Side-chain variants of a minibinder against lumazine synthase

The target is bacterial 6,7-dimethyl-8-ribityllumazine synthase, with the sequence: MSEYRPEEGSFNTGKVRIAVIAARWNAEITDGLVEGAVRAFARHNIAGDAVDVFRVPGAFELPLASQRAARTGRYDAVVALGCVIRGDTPHFDYVCSETTRGIGHVSLTEDLPVAFGLLTTDNLQQSLDRSGDSHENKGEEAALTILELLTVFKQIQGAD

The starting design is a 64-residue minibinder: GMSQREQILQIVQLLLRVRRQMGLPADPADAERMAEEIDRELPPPADNDEIVEAYERVLPEFDQ

The two are predicted to dock like this:
């Protein structure tokens, strides 16, 4: 599925703190997603101590962990990263739908941007294609979405 | 303002800190040596894309 990709341009977020929450399941893939996200943050001058990374067992745990991060009051955004591959679990559709629903719920309930970086693929190669060092990296997309959204939020707040 | 070496160091520190948080091989003490090596390889002014690419080339030398 072709997804919206924010234009990689100049962002005006101010000083921000970001929680990256990544599933351990399919670690080769999810490690790549974290790296892609952090490379995007590095390209856009996010400070070295502004990003904290947390691990959870799998994609199903992403919504609650994101909520806990949001409720600390320490973060301006959350990036939730995971990978679910069809064929290795009879629960594929359930995990995908419940994770997606949960992330959206957390974002609205906590009034905090939670970027959705969950790969849901039919096979490992599709996941590898979206978790490497190219601009196709889903984690990079999630990070860019957060940077753009934080910029837009400053505009909505009437920041000068 | 900030020198190219200081710019590189900030990026390397972010990337190494995250690698350590992920449980991957990363020694934060290597940040200055990595930044120096990257600075030697990149004619100023380097942009952040070039610095990130150089970090990825240099990382295996320290990923032991």
């Amino acid at each position: 599925m072709s997804e919206y990709r924010p234009e990689e341009g100049s962002f005006n977020t101010g000083k921000v703190r970001i929680a990256v929450i990544a599933a351990r399941w399919n670690a080769e893939i999810t490690d790549g997603l974290v790296e892609g996200a952090v490379r995007a943050f590095a390209r856009h001058n996010i400070a070295g101590d502004a990003v904290d990374v947390f691990r959870v067992p799998g994609a199903f745990e992403l919504p609650l962990a994101s909520q806990r991060a949001a409720r600390t009051g320490r973060y301006d955004a959350v990036v939730a990263l995971g990978c679910v591959i069809r064929g290795d679990t009879p629960h594929f559709d359930y995990v995908c739908s419940e994770t997606t629903r949960g992330i959206g719920h957390v974002s609205l309930t906590e009034d905090l941007p939670v970027a959705f970086g969950l790969l849901t693929t039919d096979n490992l190669q599709q996941s590898l294609d979206r978790s490497g060092d190219s601009h196709e990296n889903k984690g990079e997309e999630a990070a860019l979405t957060i940077l753009e959204l934080l910029t837009v939020f400053k505009q909505i707040q009437g920041a000068d | 303002g900030m020198s190219q070496r200081e710019q590189i160091l900030q990026i390397v520190q972010l990337l190494l800190r995250v690698r350590r948080q992920m449980g991957l091989p990363a020694d934060p003490a290597d940040a200055e040596r990595m930044a120096e090596e990257i600075d030697r390889e990149l004619p100023p002014p380097a942009d952040n894309d070039e610095i990130v690419e150089a970090y990825e080339r240099v990382l295996p030398e320290f990923d032991q």

All structures here are computed, and so is every verdict on whether a swap strengthens, weakens or maintains binding; nothing is measured.

The first design swaps Val52→Trp in the binder's third helix and is a far poorer predicted binder than the start. Valine rests against the target's Arg39 and Arg43, whereas the tryptophan variant cannot be placed reliably. The indole is probably too large for the space beside these arginines.

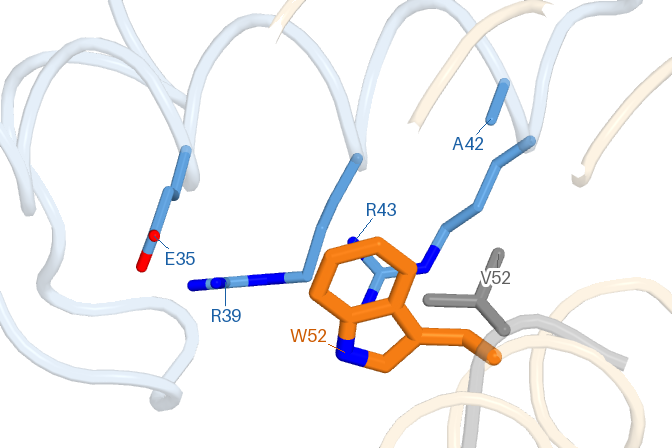
Val52→Trp laid onto the earlier pose near target Arg39 and Arg43, with the old side chain gray, the new one orange and target residues blue. Each close-up shows one of several predicted models, with close polar atoms joined by dashes; only those that persist from model to model count as bonds in the text.

Arg17→Lys, in the first helix, gives a poorer predicted binder. Arginine touches the target's Asp49, hydrogen-bonds to its Val51 backbone and forms a salt bridge with its Asp52. Lysine keeps the charge, yet the binding pose becomes uncertain, suggesting that positive charge alone is not enough here.

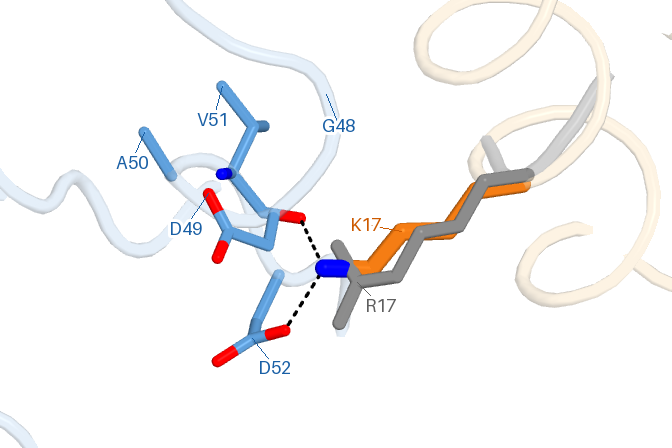
Arg17→Lys beside target Asp49, Val51 and Asp52.

With Leu14→Arg in the first helix and Asp49→Asn in the third, the next design is a much poorer predicted binder. Leucine sits among target Val38, Phe41, Ala42, Gly48 and Val51, while the binder's Asp49 pairs with target Arg43. No dependable complex emerges after the swaps. Burying a charge in a nonpolar patch is a plausible cause, but removing the salt bridge may also contribute.

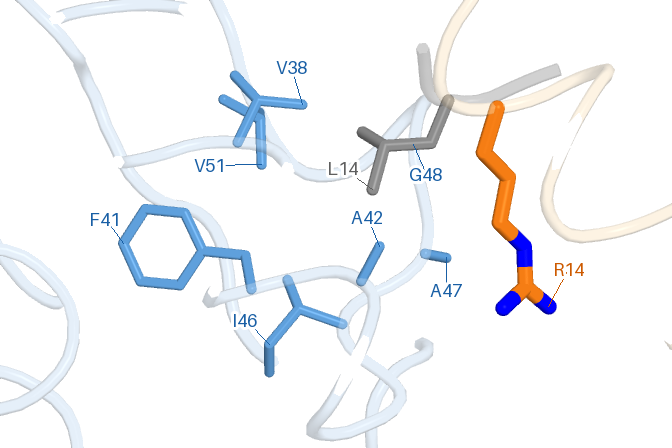
Leu14→Arg among target Val38, Phe41, Ala42 and Val51.

Combining Arg17→Ala with the third-helix swap Asn48→Gln makes a far poorer predicted binder, with no settled pose. Alanine cannot supply arginine's polar contacts, and glutamine's extra methylene may displace the amide that hydrogen-bonds to target Asn45 and the Arg43 backbone. The two effects cannot be separated.

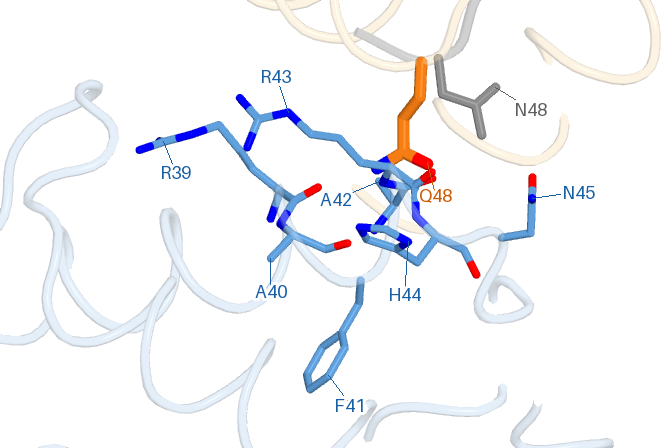
Asn48→Gln laid onto the earlier pose near target Arg43 and Asn45.

The design carrying Arg19→Glu, in the first helix, is a much poorer predicted binder. Arginine forms a salt bridge with target Glu35, and the variant has no well-defined placement. Reversing the charge presumably turns attraction into repulsion.

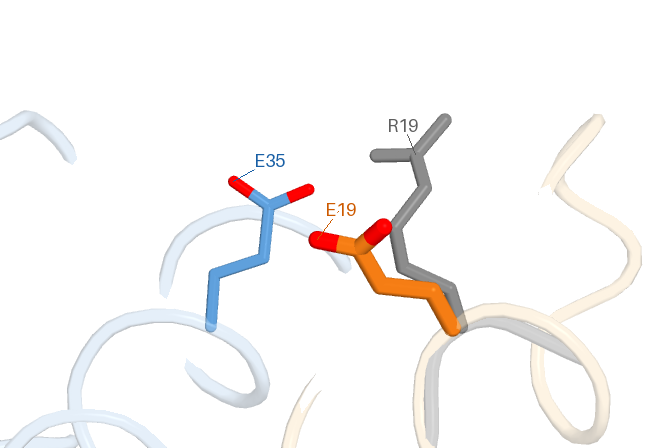
Arg19→Glu with target Glu35.

Arg17→Asn yields a far better predicted binder and becomes the best design so far. Asparagine trades arginine's contacts for a hydrogen bond to the backbone of target Gly48, and the binder's Gln21 picks up the bond to the target's Val51 backbone. A short amide may suit this stretch of main chain because it bonds there while leaving room for its neighbour on the helix.

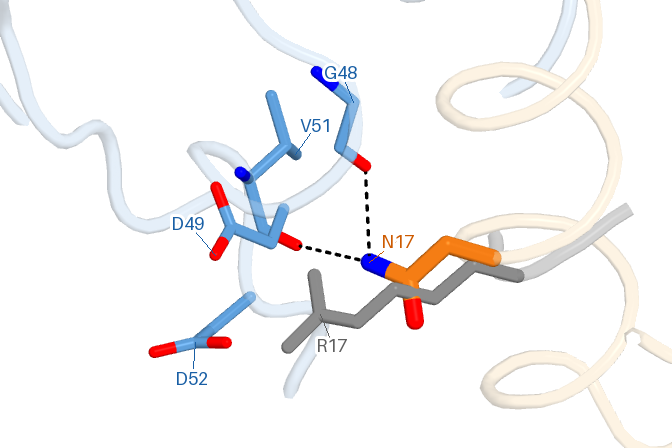
Arg17→Asn beside target Gly48, Asp49, Val51 and Asp52.

On the Asn17 background, Val18→Leu in the first helix and Glu56→Asp in the third produce a far poorer predicted binder. The binder's Val18 fits against target Val38, Val51 and Val53, while its Glu56 only grazes target Arg39. The variant's position on the target is unresolved. Leucine may crowd the valine cluster, although a cost from the shorter acid cannot be excluded.

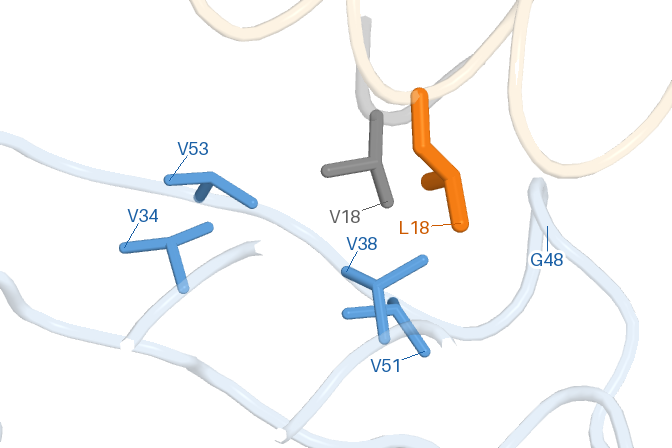
Val18→Leu among target Val38, Val51 and Val53.

Swapping Gln10→Tyr in the first helix leaves a much poorer predicted binder than the best design so far. Glutamine lies against Ala47 in a target loop, and with tyrosine no trustworthy arrangement is found. The loop may have too little room for a rigid ring.

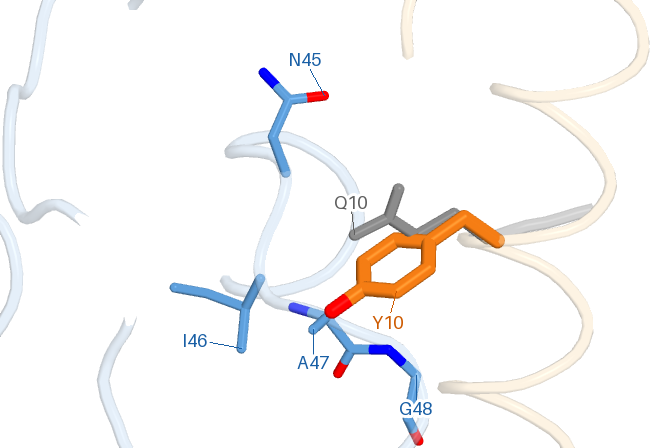
Gln10→Tyr laid onto the earlier pose near target Asn45, Ile46, Ala47 and Gly48.

The design with Leu15→Phe, also in the first helix, is a better predicted binder, and the swap is carried forward with Asn17. Phenylalanine keeps leucine's contacts with target Val38 and Ala42 and also reaches Arg39. The binder's Asn48 gains a hydrogen bond to the target's Ala42 backbone, while its Met22 loses touch with target Glu35. Broader coverage of the target helix may account for the gain.

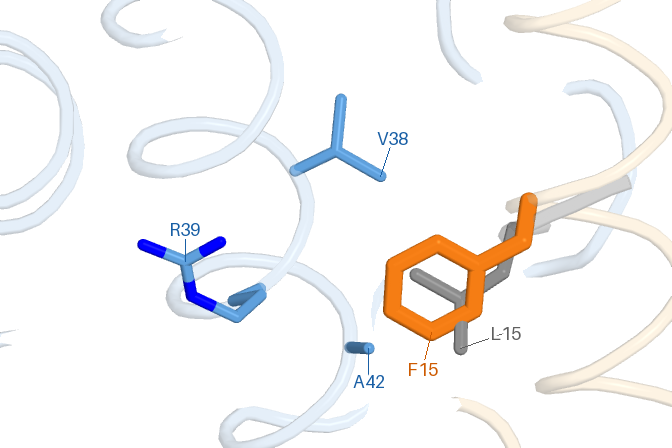
Leu15→Phe against target Val38, Arg39 and Ala42.

Asp63→Gln, in the loop at the binder's C-terminus, gives about as good a predicted binder and is not retained. Neither residue makes lasting contact with the target, which fits the neutral result. The salt bridge between binder Arg19 and target Glu35, absent from the best design so far, reappears without evident benefit.

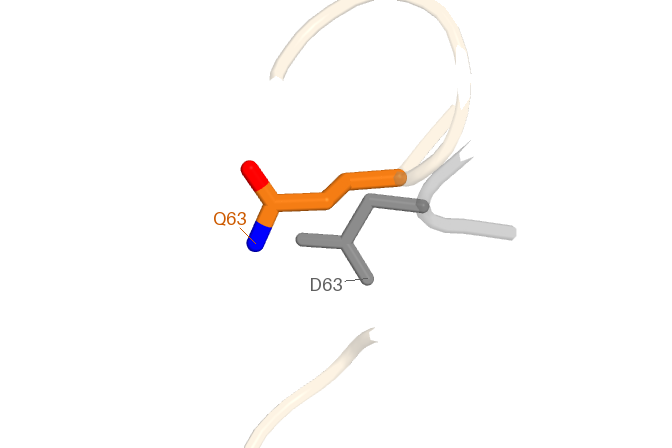
Asp63→Gln, with no target residue near enough to be drawn.

With Gln21→Ile in the first helix, the design is a far poorer predicted binder. Glutamine hydrogen-bonds to the backbone of target Val51 and Val53 and leans on Asp52, whereas isoleucine merely touches Val53. Other contacts also lapse: binder Val18 with target Val51, the packing of binder Asp49 against target Arg43, and a salt bridge from binder Glu56 to target Arg39. The target strand seems to need a hydrogen-bonding partner, which a hydrocarbon side chain cannot be.

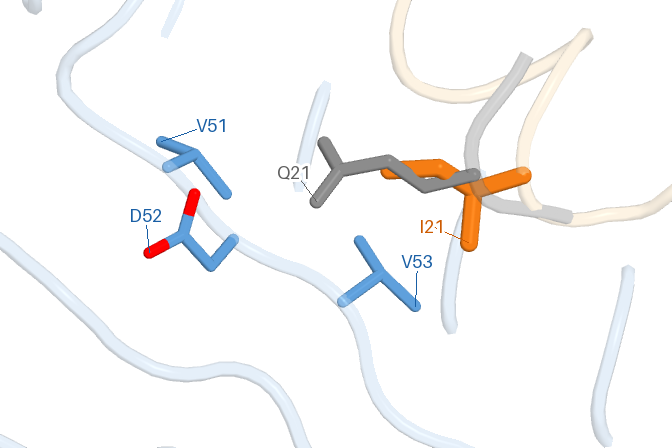
Gln21→Ile beside target Val51, Asp52 and Val53.

Phe15→Leu together with Asn48→Gly makes a much poorer predicted binder. Leucine here meets the same target residues as phenylalanine, and binder Met22 regains target Glu35. Glycine, however, only brushes target Arg43, losing the hydrogen bonds to Asn45 and to the Ala42 and Arg43 backbone. The contacts point toward position 48, but leucine has already fared less well than phenylalanine, so both swaps may contribute.

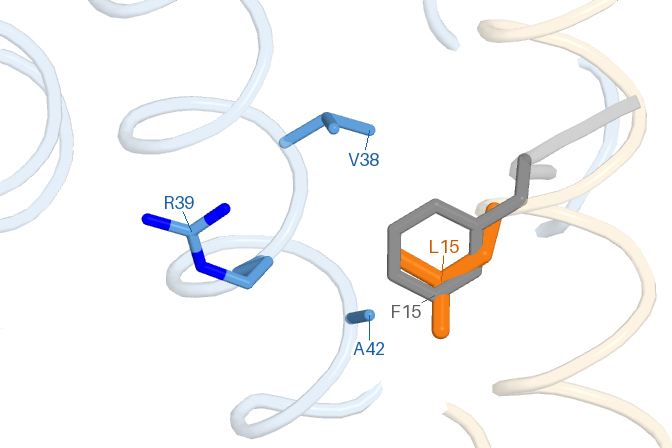
Phe15→Leu against target Val38, Arg39 and Ala42.

Leu14→Val on its own results in a far poorer predicted binder. Leucine spans target Val38, Phe41, Ala42, Gly48 and Val51, of which valine reaches only Gly48. The binder's Asn48 also loses its bond to target Ala42, and its Asp49 no longer lies against target Arg43. Hydrophobicity apparently is not enough without the length to fill this pocket.

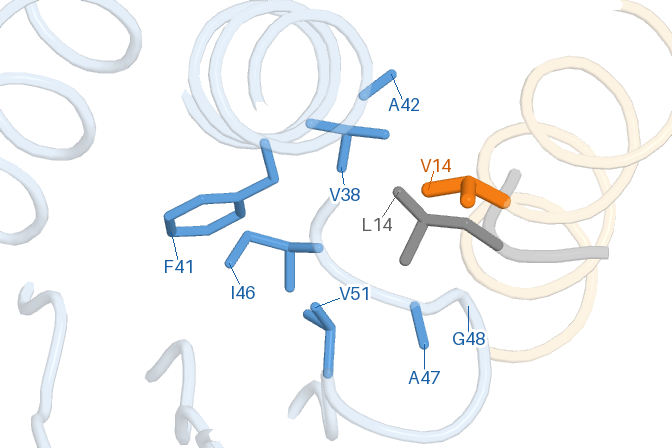
Leu14→Val among target Val38, Phe41, Ala42, Gly48 and Val51.

The design pairing Phe15→Ile with Glu56→Leu is a better predicted binder, and both swaps are kept. Isoleucine holds target Val38 and Ala42 but gives up Arg39. At position 56, glutamate forms a salt bridge with target Arg39 but sits close to the like-charged Asp133; leucine rests against both, which may relieve repulsion while adding packing. Binder Leu14 now reaches target Ile46, and binder Arg19 and Met22 re-engage target Glu35, although binder Asn48 loses its bond to target Ala42. Neither swap can be credited alone.

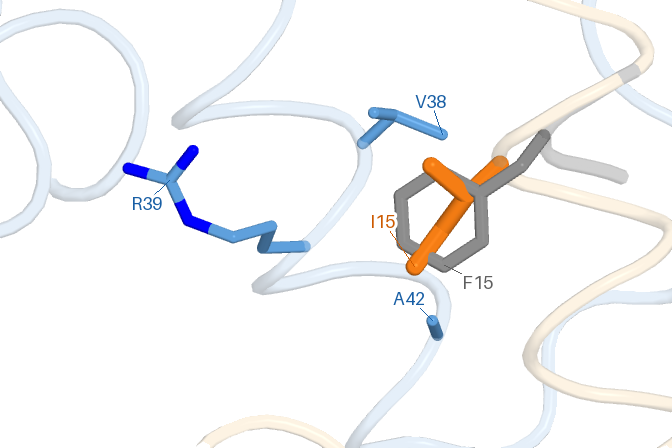
Phe15→Ile against target Val38, Arg39 and Ala42.

Leu56→His turns this into a much poorer predicted binder. Histidine stays against target Arg39 but misses Asp133, while binder Leu14 parts from target Val38 and binder Met22 from target Glu35. The flat, polar ring probably fits less well than leucine and may shift the binder enough to loosen its first helix.

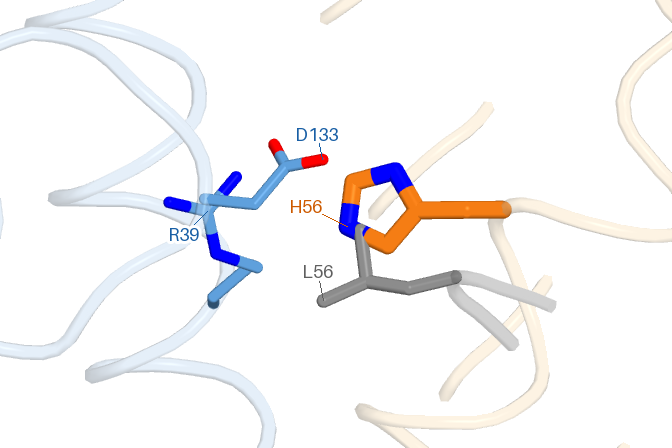
Leu56→His beside target Arg39 and Asp133.

Asn48→Gly, made alone on the best design so far, gives a poorer predicted binder. The hydrogen bonds to target Asn45 and the Arg43 backbone disappear, leaving only a glancing contact, and binder Asp49 stops packing against target Arg43. This isolates a contribution from asparagine, whose amide probably fastens the third helix to the end of the target helix.

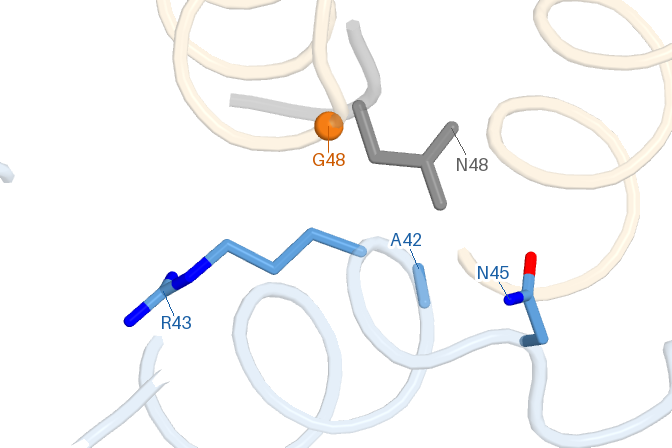
Asn48→Gly near target Ala42, Arg43 and Asn45.

The best design overall carries Leu15→Ile, Arg17→Asn and Glu56→Leu, and is a far better predicted binder than the start, with a confidently modelled interface. Its sequence is: GMSQREQILQIVQLILNVRRQMGLPADPADAERMAEEIDRELPPPADNDEIVEAYLRVLPEFDQ

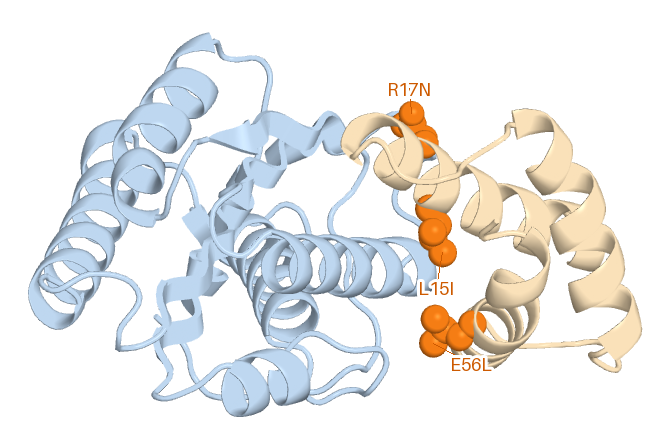
The final complex, with the target pale blue, the binder pale orange and side chains that differ from the start as orange spheres.

The predictions favor a closely fitted nonpolar core on the binder's first helix. Leu14 fills the pocket around target Val38, Phe41, Ala42 and Val51, flanked by binder Val18 and a hydrophobic residue at 15, either phenylalanine or, alongside Leu56, isoleucine. The binder's Met22 extends this surface to target Asp31, Val34 and Glu35. Around the core, the predictions favor amides that bond to the target's backbone: Asn17 to Gly48, Gln21 to Val51 and Val53, and Asn48 to Arg43. The binder's aliphatic Val52 and Leu56 cover target Arg39, while its Arg19 and Asp49 complement the charges of target Glu35 and Arg43.

The single swaps argue against large rings at binder positions 10 and 52, a shorter side chain at 14, long basic residues at 17, an acid at 19, histidine at 56 and loss of the amide at 21 or 48. Arginine at 14, leucine at 18 and glutamine at 48 also look unfavorable for predicted binding, though that evidence comes only from paired swaps.